Substitutions in a nanobody against translation initiation factor IF-1

The target was translation initiation factor IF-1 from Actinomycetota.

Target sequence: MSEKEQKIEVDGEVVESYKSGMYRIVLDNGHEALGYTAGKMRRYRIKILIGDRIKLELSPYDLTRGRIVYRYRESDGNVAQPPV

Starting nanobody, numbered sequentially like the target: DVQLVESGGGLVNPGGSLRLSCAASGRDFSENTFGWFRQAPGKEREFVVAINANGFTFDAVSLEGRFTISRDNAKNTVYLQINSLRPEDTAVYYCASVRGPPNVIRVTRSSYDYWGQGTLVTVSS

A model of the two together, with the target as the first chain:
């Protein structure tokens, strides 16, 4: 059984939506990346809107794009807020 | 539950090196991801470097590889080696931990469950 690939998780905010199904994300560390939905988010047709807080999964070999794996809701707000 | 205690901070000259320690108490040390964060005066706490349970490390690109994390599972201790110290590295350095998948590194502060009290590093100008 293959070893799982290493992953980087970072939270961010969706600031732009593209026709290609990609989103521009401003990450909480100040950098930007492109995000796309896959897996459960596509299977459950989770809609991503500008302003949404999301968790992005990146490969350590390509920090410019990643998979959106979670959409935070307003009730989750304090959990996803930047550090004070 | 996990308790973290940082040590090793102090006053150092520019260009010098310093090793910080983070003593962790509690079970499951080998299953945790550990990270180092820092907070300079007037700034928000920022990610420095982390190591997951698989031993994979990831550091902030802006720090130019000057910060190296390591772990000693036999001593339940995490280390931060800081080389080529600069005045802008002056900050309180915090150790943090989270249990999660062994192949994941988290860079967001809010993803970490346990925090130490911090240790001050001052680099003279």
């Amino acid at each position: 059984m293959s070893e799982k690939e290493q992953k980087i998780e970072v939270d961010g905010e969706v600031v732009e939506s593209y026709k290609s199904g990609m989103y521009r994300i401003v990450l909480d560390n100040g950098h930007e990346a492109l995000g796309y939905t896959a897996g459960k988010m596509r299977r459950y047709r989770i809609k991503i809107l500008i302003g949404d807080r999301i968790k992005l999964e990146l490969s350590p070999y390509d920090l410019t794009r990643g998979r959106i794996v979670y959409r935070y809701r307003e009730s989750d707000g304090n959990v996803a807020q930047p550090p004070v | 539950d996990v308790q973290l205690v940082e040590s090793g901070g102090g006053l150092v000259n520019p260009g010098g090196s310093l090793r910080l320690s983070c003593a962790a108490s509690g079970r499951d040390f080998s299953e945790n991801t550990f990270g180092w964060f820092r907070q300079a005066p007037g700034k928000e706490r920022e990610f420095v470097v982390a190591i997951n349970a698989n031993g994979f490390t990831f550091d902030a690109v802006s720090l130019e590889g000057r910060f190296t994390i390591s772990r000693d599972n036999a001593k339940n201790t995490v280390y931060l080696q800081i080389n080529s110290l600069r005045p802008e590295d002056t900050a309180v350095y915090y150790c943090a931990s989270v249990r999660g998948p062994p192949n994941v590194i988290r860079v967001t502060r809010s993803s970490y469950d346990y925090w130490g009290q911090g240790t001050l590093v001052t680099v003279s100008s």

All structures and changes in binding described here came from computation, not measurement.

The predicted affinity conferred by V104A+T108V, both in the binder's CDR3, trailed that of the starting design by a wide margin. Val104 had rested against the target's Glu9, while Thr108 had hydrogen-bonded to the backbone of its Asp11. Alanine offers less surface and valine lacks threonine's hydroxyl, so either may have hurt, but no reliable complex emerged to examine.

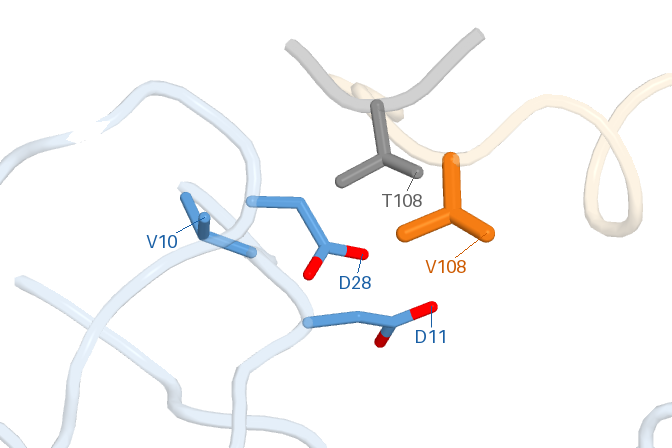
T108V near the target's Val10, Asp11 and Asp28, with the old side chain gray, the new one orange and target residues blue. Dashes in these pictures mark polar contacts in a single prediction; only those that persist from model to model count as bonds in the text.

Bearing I105Y+T108Y, the binder was predicted to bind much less strongly. Its Ile105 had formed backbone-to-backbone hydrogen bonds with the target's Lys7 and Glu9, as paired strands do, and leaned on Ile8. The variant's placement was uncertain, though bulky rings could plausibly obstruct such close pairing.

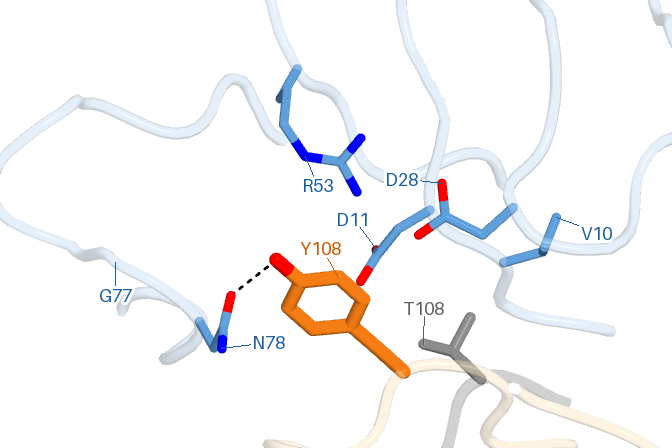
T108Y near the target's Val10, Asp11 and Asp28.

The binder bearing F56G+T108V+R109F was modelled as sticking far worse than the best design so far, still the starting one. Phe56 in CDR2 had covered the target's Gln6 and Pro60, whereas Arg109 had no stable partner. Removing both the ring and the hydroxyl at 108 probably mattered, although the resulting complex was too uncertain to tell.

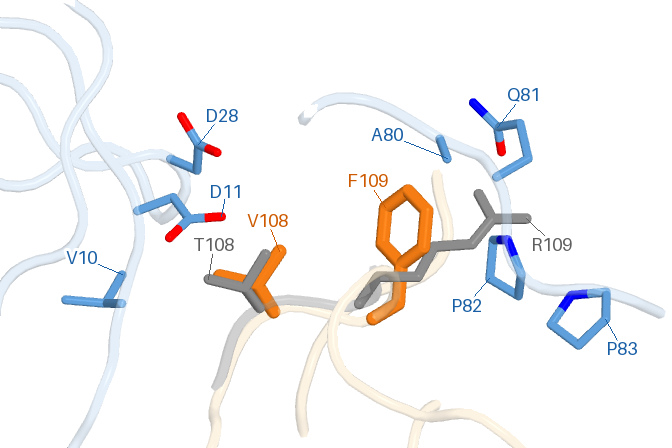
T108V+R109F near the target's Asp11, Gln81 and Pro82.

Given T108Q+R109W, the variant was expected to roughly equal the best design so far and was not kept. Gln108 preserved the hydrogen bond to the target's Asp11 backbone, added another to that residue and touched Val10. Trp109 found no lasting contact. The binder's Phe58 also reached the target's Pro60, and its Val107 reached Ile8. The extra contacts brought no evident gain, but position 108 evidently accommodated a longer, flexible polar side chain.

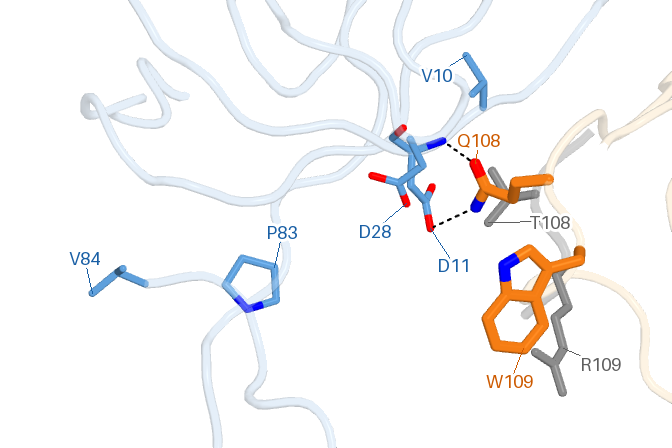
T108Q+R109W near the target's Val10, Asp11 and Pro83.

With F58I+R109I, the binder greatly underperformed the best design so far in predicted binding and had no well-defined position. Phe58 in CDR2 had lain against the target's hydrophobic Ile8 and Leu63. Isoleucine is also hydrophobic, but may lack the reach and flat face needed there.

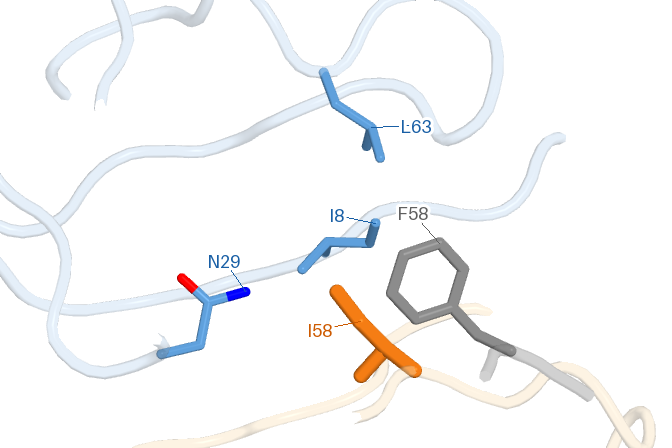
F58I near the target's Ile8, Asn29 and Leu63.

The computed affinity conferred by N52D+F58V fell far below that of the best design so far. Asn52 in CDR2 had hydrogen-bonded to the target's Gln6. Aspartate gives up the amide donor and brings negative charge toward an acidic stretch, while valine shrinks the hydrophobic contact at 58. No dependable structure distinguished these explanations.

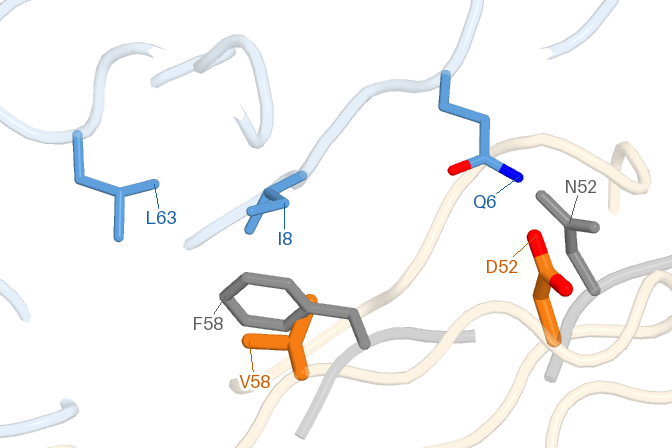
N52D+F58V near the target's Gln6, Ile8 and Leu63.

Bearing F29L+V104T+T108V, the binder was expected to bind less strongly, and its placement was unresolved. Phe29 in CDR1 had made no consistent target contact. Threonine made position 104 more polar beside the target's Glu9, and valine again removed the hydroxyl at 108, a recurring suspect that was never tested alone.

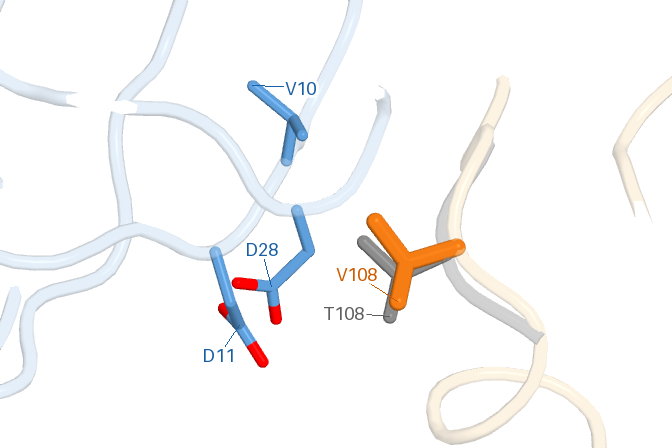
T108V near the target's Val10, Asp11 and Asp28.

The binder bearing F58M+V107K+S110T was predicted to hold the target far more weakly than the best design so far. Val107 had paired its backbone with the target's Glu9 and nestled against Val10, while Ser110 only grazed Asp11. Charging a hydrophobic contact and losing the ring at 58 were plausible costs, but the model gave no trustworthy arrangement.

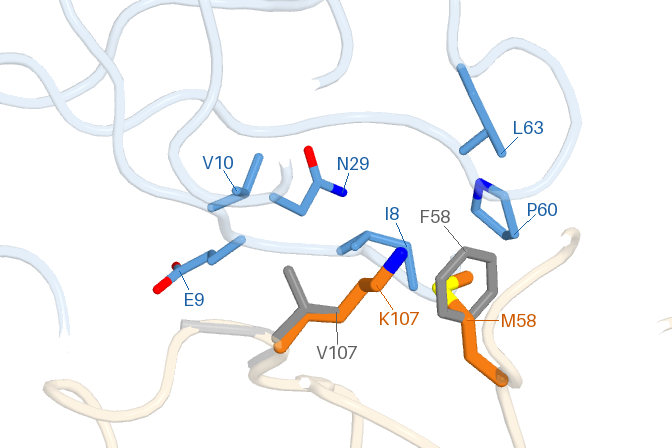
F58M+V107K, laid onto the earlier design's pose, near the target's Ile8, Val10 and Leu63.

Given I105Y+R109Y+S110E, the variant was expected to fall well short of the best design so far. It could not be placed with confidence. Tyrosine may again have crowded the target's Ile8, and glutamate at 110 may have been repelled by the target's Asp11.

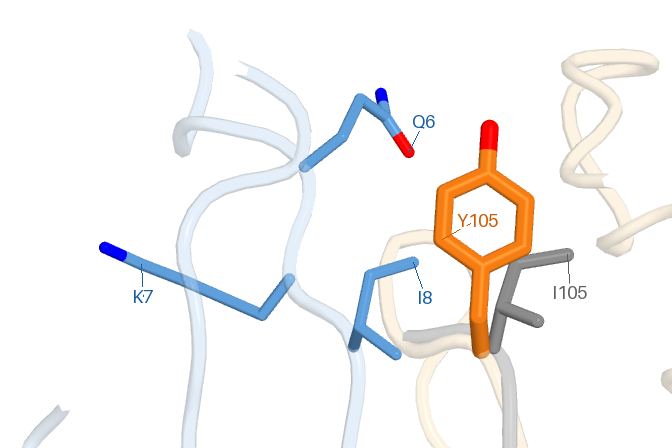
I105Y, laid onto the earlier design's pose, near the target's Gln6, Lys7 and Ile8.

With V104K+I105M, modelled binding was much poorer than for the best design so far. Lysine might have attracted the target's Glu9, yet no convincing complex formed. Both substitutions removed beta-branched residues, which favor extended strands, so the backbone pairing may have suffered.

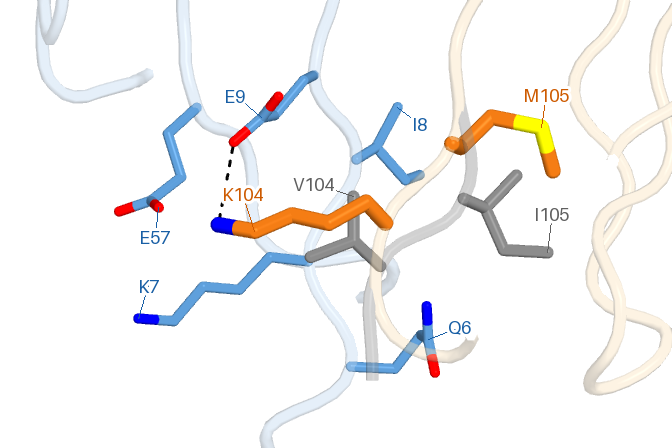
V104K+I105M near the target's Lys7, Ile8 and Glu9.

The predicted affinity conferred by T108S+S110G exceeded that of the best design so far, and both substitutions were carried forward. Ser108 retained the packing and backbone hydrogen bond with the target's Asp11. Gly110 brushed Gln81 and Pro82 in the target's tail, and the binder's Arg109 met Pro82, although its Asn103 lost contact with Lys4. Smaller residues may have let the loop settle more comfortably, but neither could be credited alone.

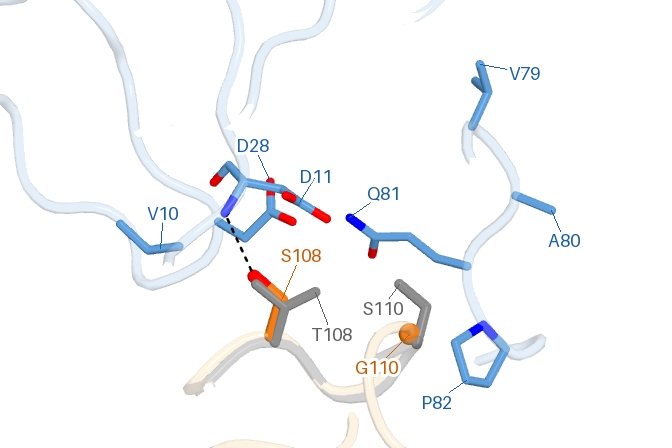
T108S+S110G near the target's Asp11, Gln81 and Pro82.

Bearing F56Y+G110Y, the binder was computed to bind far less strongly than the new best design so far. Tyr56 kept phenylalanine's contacts with the target's Gln6 and Pro60, and Tyr110 pressed against Gln81 and Pro82. However, the binder's Ser108 lost its hydrogen bond to the Asp11 backbone. Bulk at 110 may have displaced the loop, though the added hydroxyl at 56 could also have contributed.

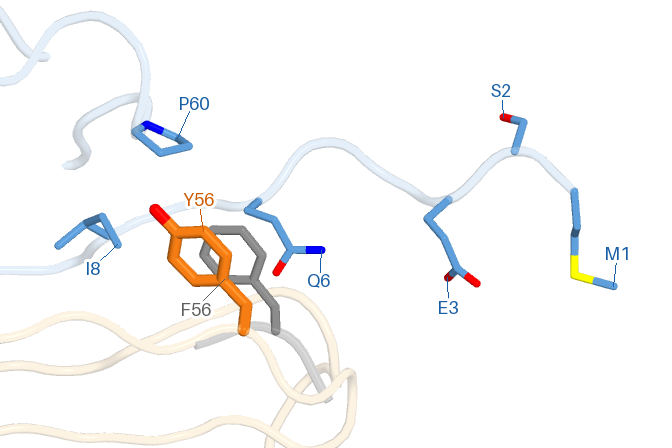
F56Y near the target's Gln6, Ile8 and Pro60.

The binder bearing I105V+R106H was predicted to stick better than the best design so far and replaced it. Val105, still beta-branched, maintained the backbone bonds to the target's Lys7 and Glu9 and the contact with Ile8. Arg106 had formed a salt bridge with Glu9 but also sat near the target's positive Lys55. His106 simply rested on Glu9. Relief of that repulsion may have outweighed the lost salt bridge, unless the smaller valine supplied the gain.

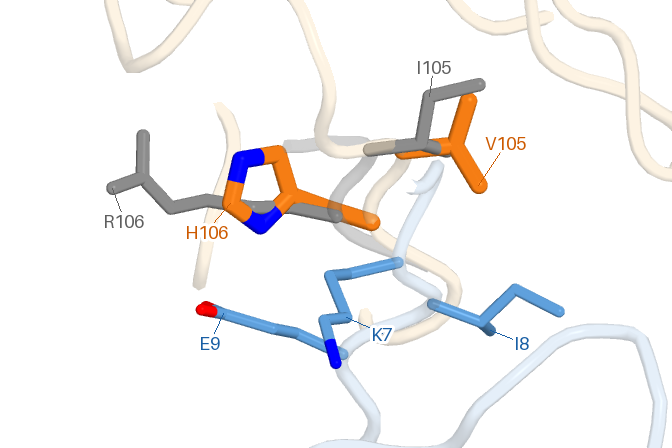
I105V+R106H near the target's Lys7, Ile8 and Glu9.

Given D28G+N32L+V107L, the variant was expected to surpass the best design so far, and all three substitutions were retained. Leu107 kept the backbone bond with the target's Glu9 and spanned both Ile8 and Val10, where valine had touched only Val10. Broader hydrophobic packing was a likely benefit. The binder's positions 28 and 32 in CDR1 made no persistent contacts before or after, though indirect effects remained possible.

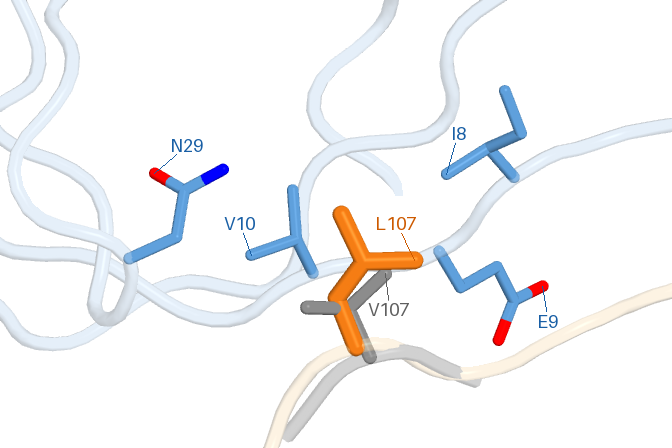
V107L near the target's Ile8, Glu9 and Val10.

With V104Y+V105E+S108Y, the binder fell far behind the best design so far in predicted binding and lacked a credible pose. Ser108 had by now been hydrogen-bonding to the target's Asp28 as well as Asp11, an arrangement tyrosine was probably too large to preserve. Glutamate at 105 also put a charge where valine had met the target's hydrophobic Ile8.

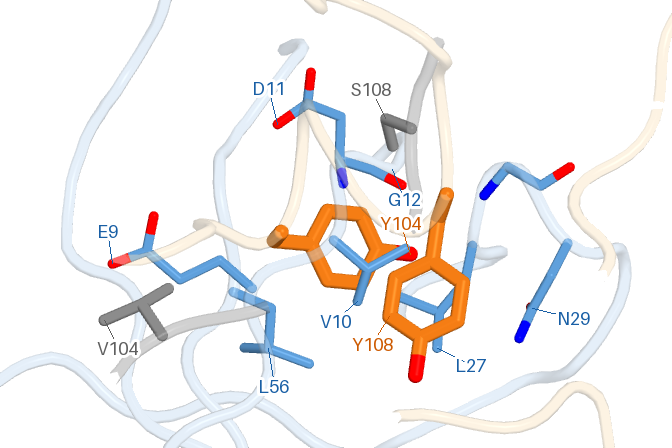
V104Y+S108Y, laid onto the earlier design's pose, near the target's Glu9, Asp11 and Asp28.

The computed affinity conferred by V104Y+V105W+R109S lagged far behind that of the best design so far. Two large rings replaced the compact valines facing the target's Glu9 and Ile8, and serine replaced an arginine that had touched its Gln81. Crowding of the paired strand seemed likely, but the new contacts could not be established.

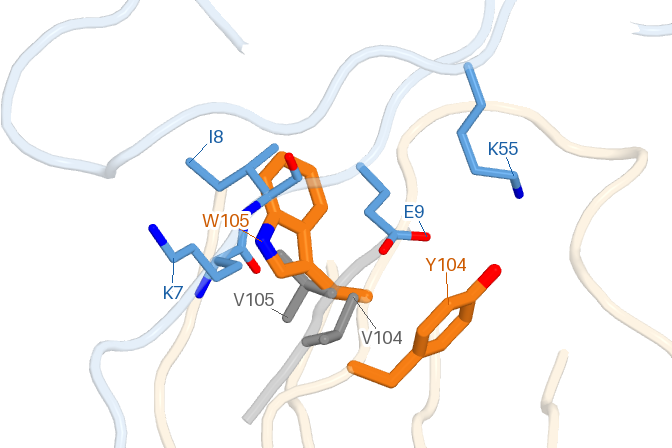
V104Y+V105W, laid onto the earlier design's pose, near the target's Lys7, Ile8 and Glu9.

The best design overall carried D28G+N32L+I105V+R106H+V107L+T108S+S110G. It had a confidently modelled interface and was predicted to bind far better than the starting design.

Final sequence: DVQLVESGGGLVNPGGSLRLSCAASGRGFSELTFGWFRQAPGKEREFVVAINANGFTFDAVSLEGRFTISRDNAKNTVYLQINSLRPEDTAVYYCASVRGPPNVVHLSRGSYDYWGQGTLVTVSS

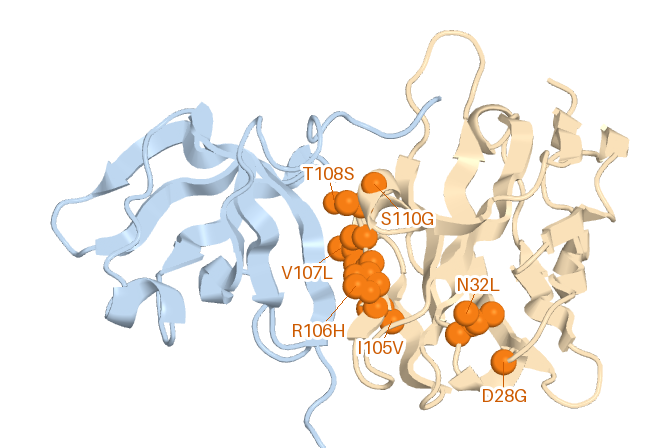
The whole final complex, with the target pale blue, the binder pale orange and side chains that differ from the start as orange spheres.

For this target, the predictions favored a CDR3 that pairs with the strand around Lys7 to Glu9 through the backbones of binder residues 103, 105 and 107. They favored compact, beta-branched hydrophobic residues at 104 and 105, histidine at 106 in place of an arginine near the target's Lys55, and leucine at 107 to cover its Ile8 and Val10. Position 108 suited a modest polar side chain able to hydrogen-bond to the target's Asp11 backbone, with serine there and glycine at 110 the preferred pair. In CDR2, they favored keeping Asn52 against the target's Gln6, Phe56 against Gln6 and Pro60, and Phe58 against Ile8 and Leu63.

They disfavored large rings at 104, 105, 108 and 110, charges at 104, 105 and 107, valine at 108, and replacement of either CDR2 phenylalanine. Because every variant combined substitutions, these preferences remain inferences about individual positions.